An isoleucine, lying among valines and arginines on the strands of a peptidase from Synechococcus sp., marked the target site. The binder was a helical miniprotein of 71 residues.

Target sequence: MLFFCGRRRVMQVEGYSMWPTLKPKDRVIVRPHNQHSELPAIGAIVVCIHPQQPSRRVIKRLSAVADHQLTILGDCPDASTDSREWGRIPRGHLIGEVVALVTRPLEQGS

Starting binder: NEEEKRELFYELLNLVLDEEYEVSDNRFREIMKFILEELGEEGARKFLEAVKKRDKAKYEVLKRIFEELIQ

Here is the predicted structure of the unmutated complex.
Amino acid sequence: MLFFCGRRRVMQVEGYSMWPTLKPKDRVIVRPHNQHSELPAIGAIVVCIHPQQPSRRVIKRLSAVADHQLTILGDCPDASTDSREWGRIPRGHLIGEVVALVTRPLEQGS
Amino acid sequence: NEEEKRELFYELLNLVLDEEYEVSDNRFREIMKFILEELGEEGARKFLEAVKKRDKAKYEVLKRIFEELIQ
Repeated sequence: MLFFCGRRRVMQVEGYSMWPTLKPKDRVIVRPHNQHSELPAIGAIVVCIHPQQPSRRVIKRLSAVADHQLTILGDCPDASTDSREWGRIPRGHLIGEVVALVTRPLEQGS
Repeated sequence: NEEEKRELFYELLNLVLDEEYEVSDNRFREIMKFILEELGEEGARKFLEAVKKRDKAKYEVLKRIFEELIQ
């Protein structure tokens, strides 16, 4: 789960849904999406409002755009609840695009 | 807005200087692009000076990238 308060541009990854691309405790820099922004390219990593829990944010890969809706998928299917279960989500749930990743060296065994 | 910029400045500075984090040249480049977009050239120069005081090796990498971006 990610926290994104409108002003925060650096967020910390929680969970394994984007493993091995993003790992727990990695930091990402997020460019906020607004009404004037073009959508990120297919394949970009995005931050969205969770479709069933509006206070939660999710980080997934943008897989498809159709009919003002987004298909978002985690890179690790076994660890990800995403559009495979939710279906398409509204375009208005997109809140940002990951533009940089800072990785922690992982300790083995975690 | 100026308070937001100050918060972003220190947030990014702490990110870059945190020795628990591994930052590649490509990721340094994306960070510098973001700093330029949000804080302008003056903000980027102040950022570089703050990095220089703490970590000269990272400073040299970031300075080179900064100069490439503003040419």

All structures and outcomes here were computed, and none was confirmed by experiment. Each trial placed mutations on the best binder so far, called the template. The starting binder had no reliably predicted position on the target.

## Trial 1: E3R + R27Q

Under E3R + R27Q, the predicted affinity moved upward. The binder now took a defined position, with Q27 on its second helix hydrogen bonding to target T103 and the backbone of target L101. R3, on its first helix, found no consistent partner. A neutral amide plausibly suited this arginine-rich site better than another positive charge, though neither mutation was tested alone. Both entered the template.

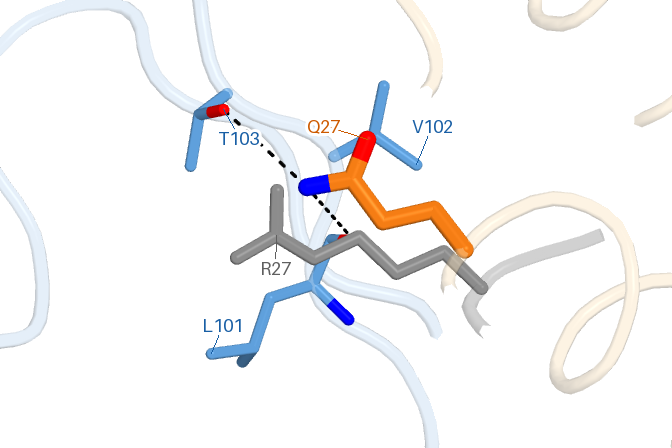
R27Q beside target L101, V102 and T103, with the old side chain gray, the new one orange and target residues blue. Dashes in these pictures mark polar contacts in a single prediction; the description keeps to bonds found in a majority of the models.

## Trial 2: E22Q + E38H

The complex bearing E22Q + E38H was predicted to be looser than with the template. Binder E22, in the loop between the first two helices, had rested against target P105, while E38 on the second helix had formed a salt bridge with target R9. The variant could not be placed reliably. Removing two acids may have weakened attraction to the basic site, and the template was kept.

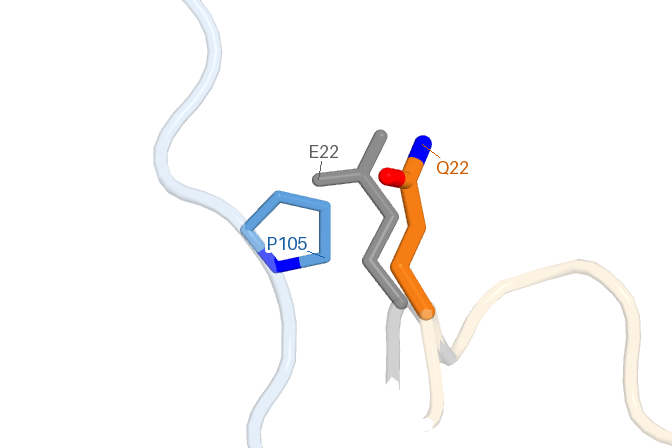
E22Q next to target P105.

## Trial 3: E37K + E38Q

E37K + E38Q — computed call: far worse. These neighboring glutamates on the binder's second helix had formed salt bridges with target R31 and R9, respectively. Lysine reversed one charge, glutamine erased the other, and no clear binding arrangement remained. Repulsion from target R31 may have compounded the loss of the bridges. Neither mutation was retained.

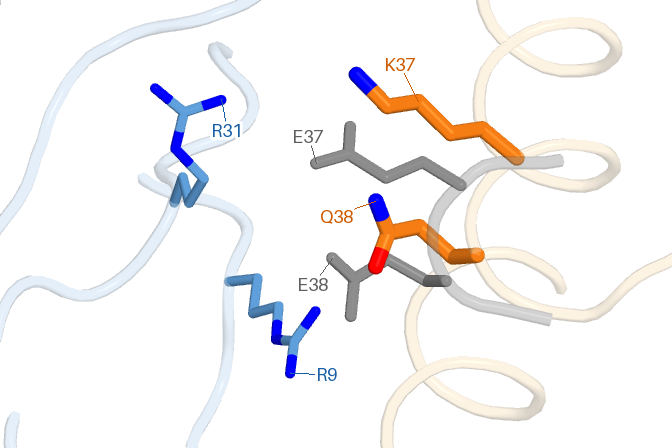
E37K and E38Q with target R9 and R31.

## Trial 4: E20D + E38L

With E20D + E38L, the expected affinity fell steeply. Binder E20, in the loop, had only grazed target R104, whereas binder E38 had paired with target R9, which leucine cannot do. The variant's position became uncertain and it was dropped. The lost charge seemed the likelier cause, but this trial could not separate the two mutations.

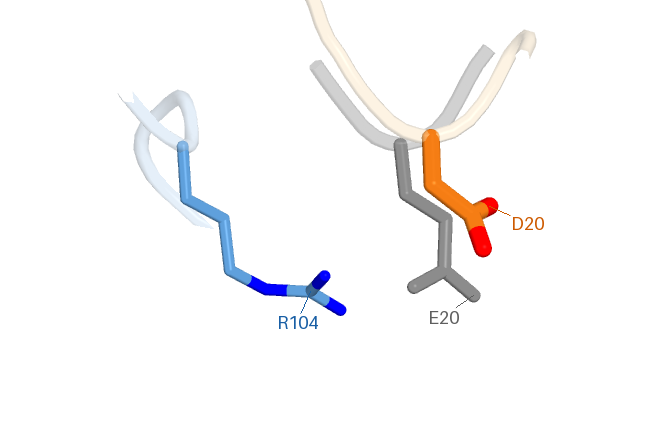
E20D near target R104.

## Trial 5: E7L + F34L

The binder carrying E7L + F34L was expected to form a looser complex than the template. E7 on its first helix had made only marginal contact with target R7, while F34 on its second had lain against target I29 and V99. No dependable complex emerged, perhaps because leucine covered that nonpolar patch less fully than an aromatic ring. The template stood.

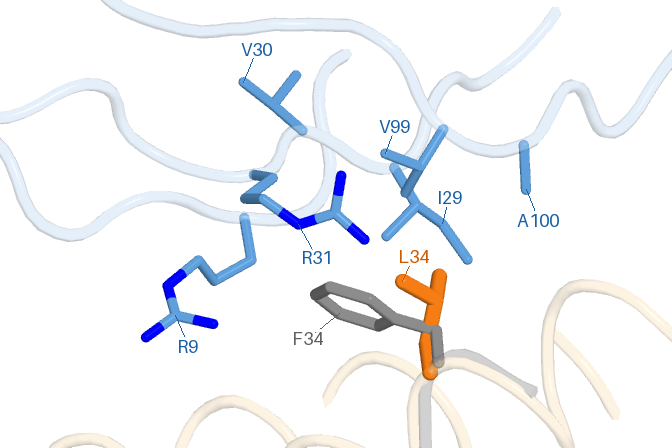
F34L, overlaid on the template's pose, with target R9, I29, R31 and V99.

## Trial 6: I31T

For I31T, the prediction was far worse. Binder I31, on the second helix, had only brushed target I29 and V102, yet with threonine the binder lost its defined placement. Such light contacts did not explain so large a drop. A smaller, polar side chain may have disturbed packing between the binder's own helices. Isoleucine stayed.

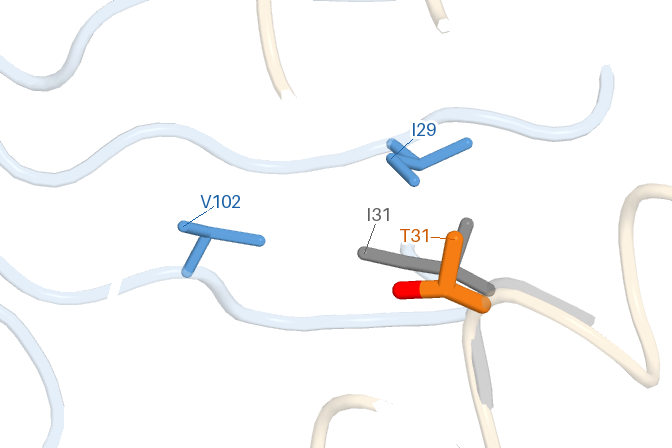
I31T, overlaid on the template's pose, near target I29 and V102.

## Trial 7: D18E + E37W

Under D18E + E37W, the modelled affinity moved sharply downward. D18 in the binder's loop had been just within reach of target R27, and glutamate preserved its charge. Tryptophan, however, put a bulky neutral ring where binder E37 had bridged to target R31, probably the more damaging change. The variant had no trustworthy docked position and was discarded.

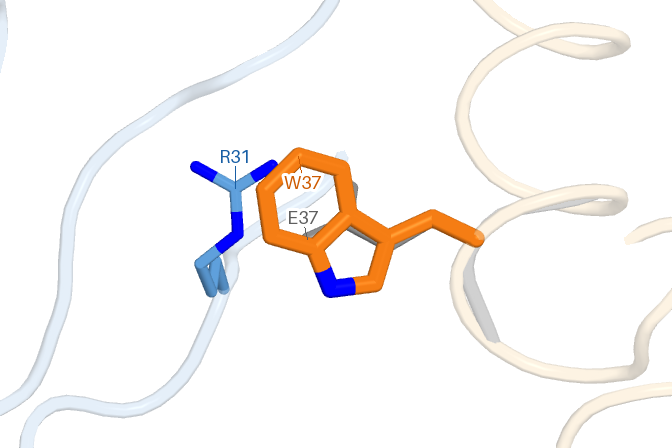
E37W, superimposed on the template's pose, beside target R31.

## Trial 8: E11G + L15Y

The complex with E11G + L15Y was predicted to be much looser than with the template. On the binder's first helix, E11 had leaned on target V10, and L15 had nestled among target R27, I29 and V102. The variant's contacts could not be assigned. Glycine may have destabilized the helix, tyrosine may have crowded the leucine's space, or both. Neither was kept.

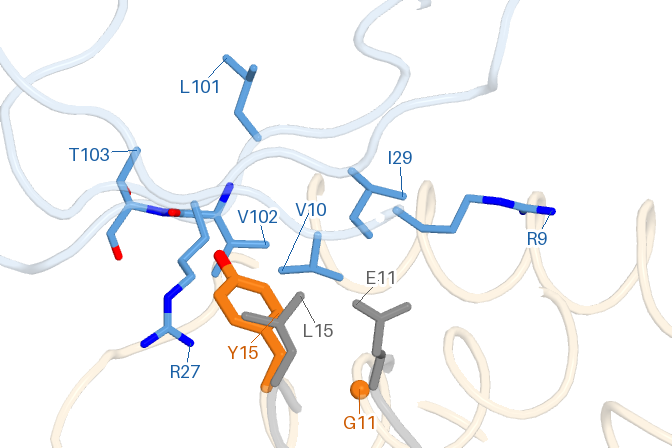
E11G and L15Y, superimposed on the template's pose, with target V10, R27, I29 and V102.

## Trial 9: L12W + Y21W

L12W + Y21W — computed call: far worse. L12 on the binder's first helix had sat against target I29. Y21 in its loop had hydrogen bonded to target R27 and the K25 backbone, while lying along target R27, V102 and R104. Tryptophan added bulk at both positions and removed the tyrosine hydroxyl, either of which could explain why no convincing fit was found. The template was unchanged.

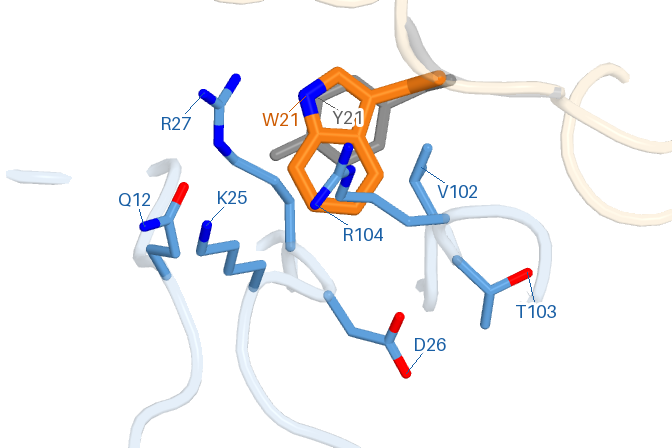
Y21W, overlaid on the template's pose, among target K25, R27, V102 and R104.

## Trial 10: E4W

Under E4W, the predicted affinity declined. Binder E4, near the start of the first helix, had formed a salt bridge with target R7. Tryptophan could not replace that pairing, and the binder's placement became unreliable. This single mutation suggested that the acid was useful, although the added bulk might also have hurt. Glutamate was retained.

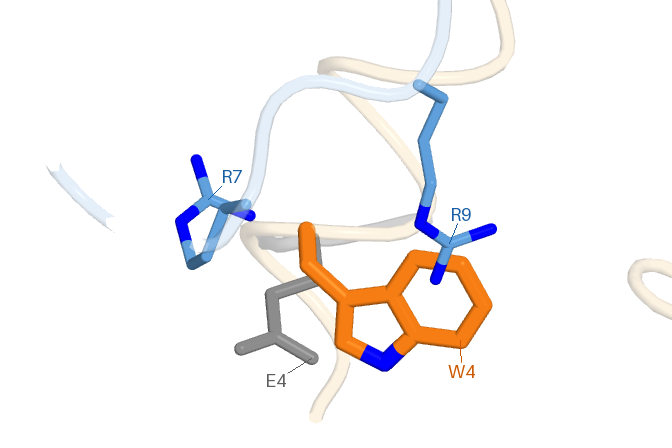
E4W, overlaid on the template's pose, with target R7 and R9.

## Trial 11: E11D

The binder bearing E11D was expected to hold the target more loosely than the template did. Binder E11 had lain against target V10, and with aspartate no settled complex was predicted. Since the charge was conserved, shorter reach or aspartate's weaker preference for helices was the more plausible cause. The mutation was set aside.

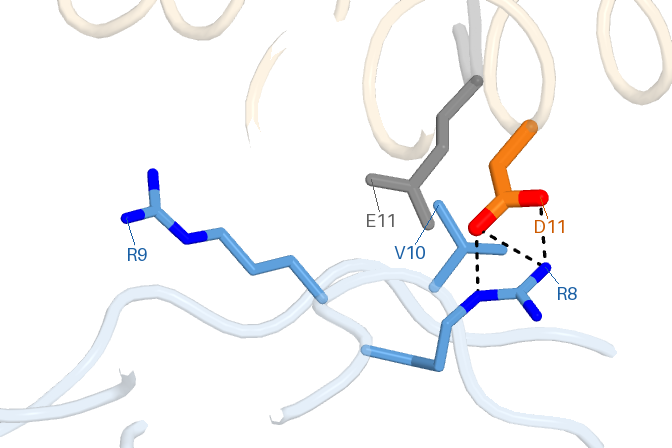
E11D alongside target R8, R9 and V10.

## Trial 12: L12V

For L12V, the computed call was better. Binder V12 still met target I29, as leucine had. Elsewhere, binder E11 gained a hydrogen bond to the backbone of target R9, and the backbones of binder E22 and target T103 became hydrogen bonded, while binder Q27 lost its bond to that threonine. The smaller side chain may have let the binder settle differently against the strands. L12V joined the template.

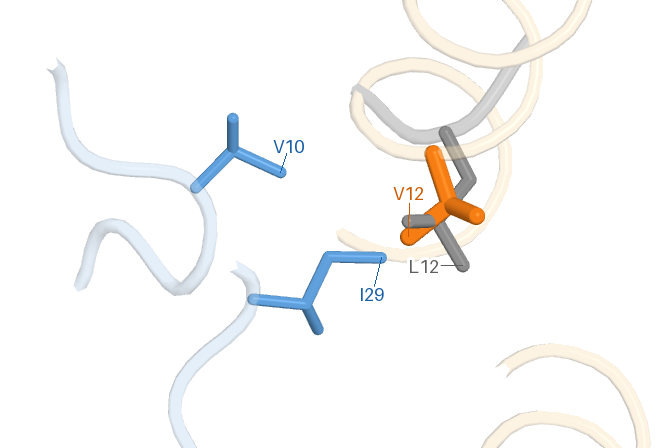
L12V beside target V10 and I29.

## Trial 13: Y21E + E30M

With Y21E + E30M, the modelled affinity dropped heavily. Binder Y21 had hydrogen bonded to target R27 and the K25 backbone and pressed against target R27, V102, T103 and R104. Binder E30, on the second helix, had merely skimmed target V99 and A100. The variant could not be positioned with confidence and was rejected. Losing the ring probably cost more than an extra acid near the arginines could repay.

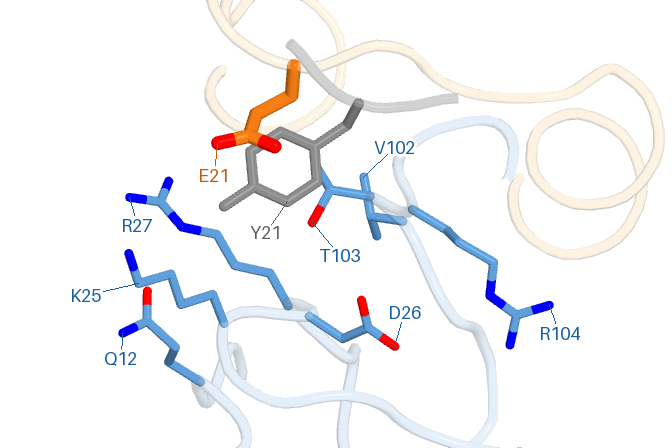
Y21E among target K25, R27, V102, T103 and R104.

## Trial 14: S24P + E30K

The complex bearing S24P + E30K was predicted to be much tighter than with the template. S24 in the binder's loop had made no lasting target contact, but proline rested on target L101 and T103. Binder K30 stayed at the fringe of target V99 and A100, and binder E11 lost its bond to the target R9 backbone. Proline may have both added nonpolar contact and stiffened the loop, although a contribution from lysine could not be excluded. Both were carried forward.

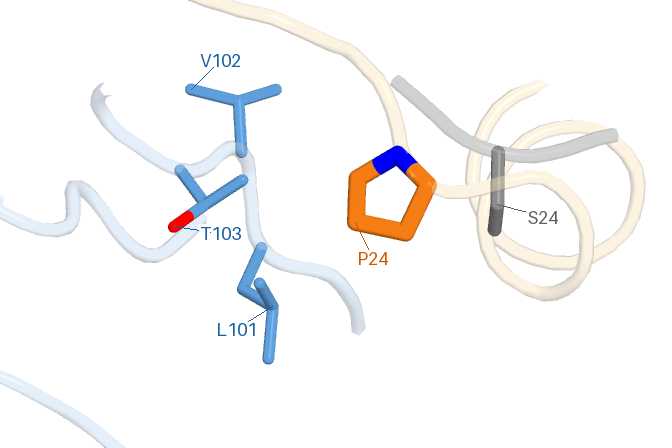
S24P with target L101, V102 and T103.

## Trial 15: E20D

E20D — computed call: about the same. In this template, binder E20 formed a salt bridge with target R104, whereas the shorter aspartate only grazed target R104 and P105. That bridge therefore seemed dispensable. The result also pointed toward E38L as the cause of the drop in trial 4, though the template had since changed. E20D was not adopted.

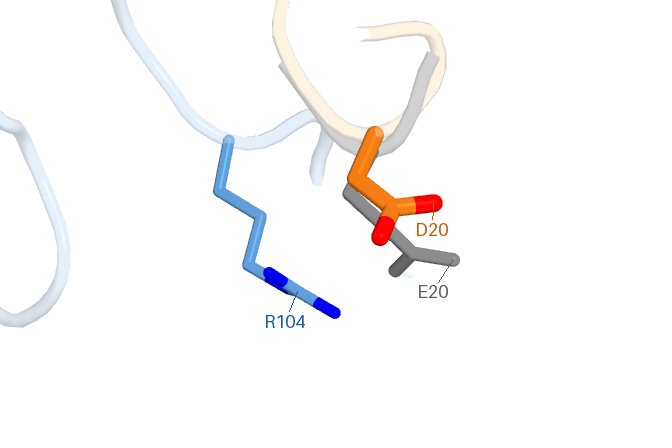
E20D beside target R104.

## Trial 16: L15W + E22S

Under L15W + E22S, the expected affinity moved far downward. Binder W15 kept the leucine's contacts with target V10, R27, I29 and V102 and also reached target V28, A100 and L101. Binder S22 preserved the backbone bond to target T103 but lost contact with target P105. Wider contact did not guarantee a better fit: the large ring may have strained the interface, or the missing loop contact may have mattered. The template was kept.

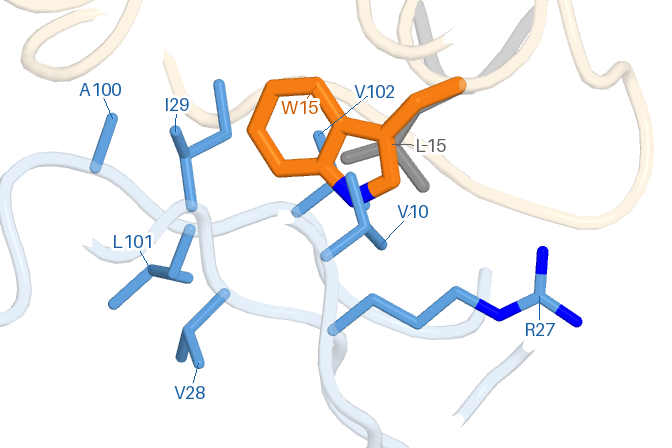
L15W among target V10, R27, V28, I29, A100, L101 and V102.

## Trial 17: L8T + E22I

The complex with L8T + E22I was predicted to be about as tight as with the template. On the binder's first helix, T8 hydrogen bonded to target R9, against which leucine had packed. Binder I22 kept both the backbone bond to target T103 and the contact with target P105. Binder E11 regained its bond to the target R9 backbone, while binder E38 lost its salt bridge, by then with target R31. Gains and losses may have cancelled, and neither mutation was taken up.

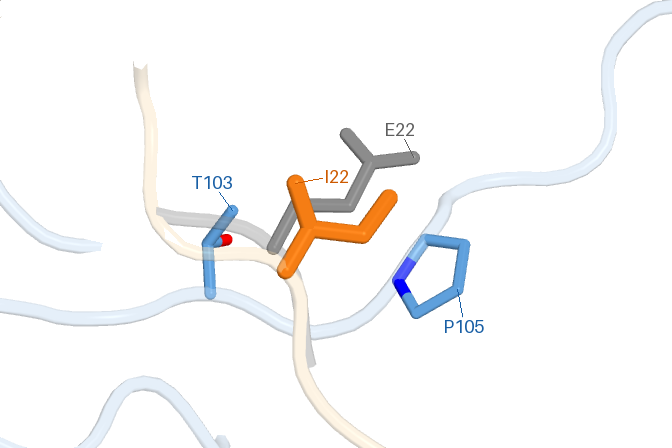
E22I beside target T103 and P105.

## The final design

The best design came from trial 14 and carried E3R + L12V + S24P + R27Q + E30K. It was predicted to bind far better than the start, with a confidently modelled interface.

Final binder: NEREKRELFYEVLNLVLDEEYEVPDNQFRKIMKFILEELGEEGARKFLEAVKKRDKAKYEVLKRIFEELIQ

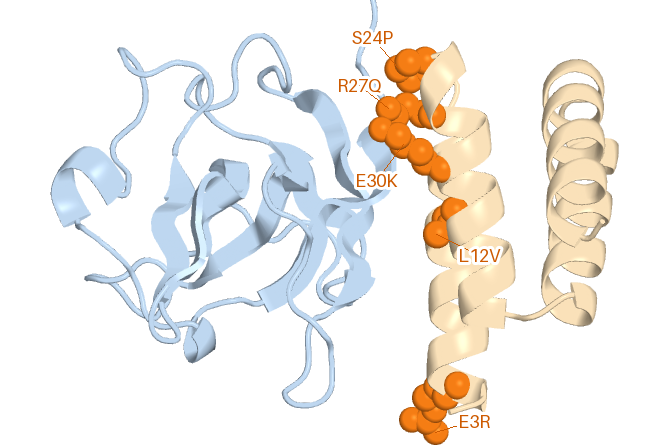
The final complex, with the target pale blue, the binder pale orange and side chains that differ from the start as orange spheres.

## What this target wants

The predictions favored closely fitted nonpolar side chains around target I29: valine at binder position 12, leucine at 15 and phenylalanine at 34, with isoleucine nearby at 31. In the binder's loop they favored Y21, which combined ring packing with hydrogen bonds to target Q12, R27 and the K25 backbone. Target L101 to T103 was met by binder P24, Q27 and the backbone of position 22, where glutamate and isoleucine both appeared acceptable. Binder P24 and Q27 each arrived with a second mutation, so their individual value remained an inference.

Around that center, the predictions favored acids facing the target's arginines, notably at binder positions 4, 37 and 38. Glutamate was preferred over aspartate at binder position 11, while either served at 20. Designs fared worse when they removed those acids, put large aromatics at binder positions 12 or 15, replaced binder Y21, or put threonine at binder position 31, though many of these changes were tested only in pairs.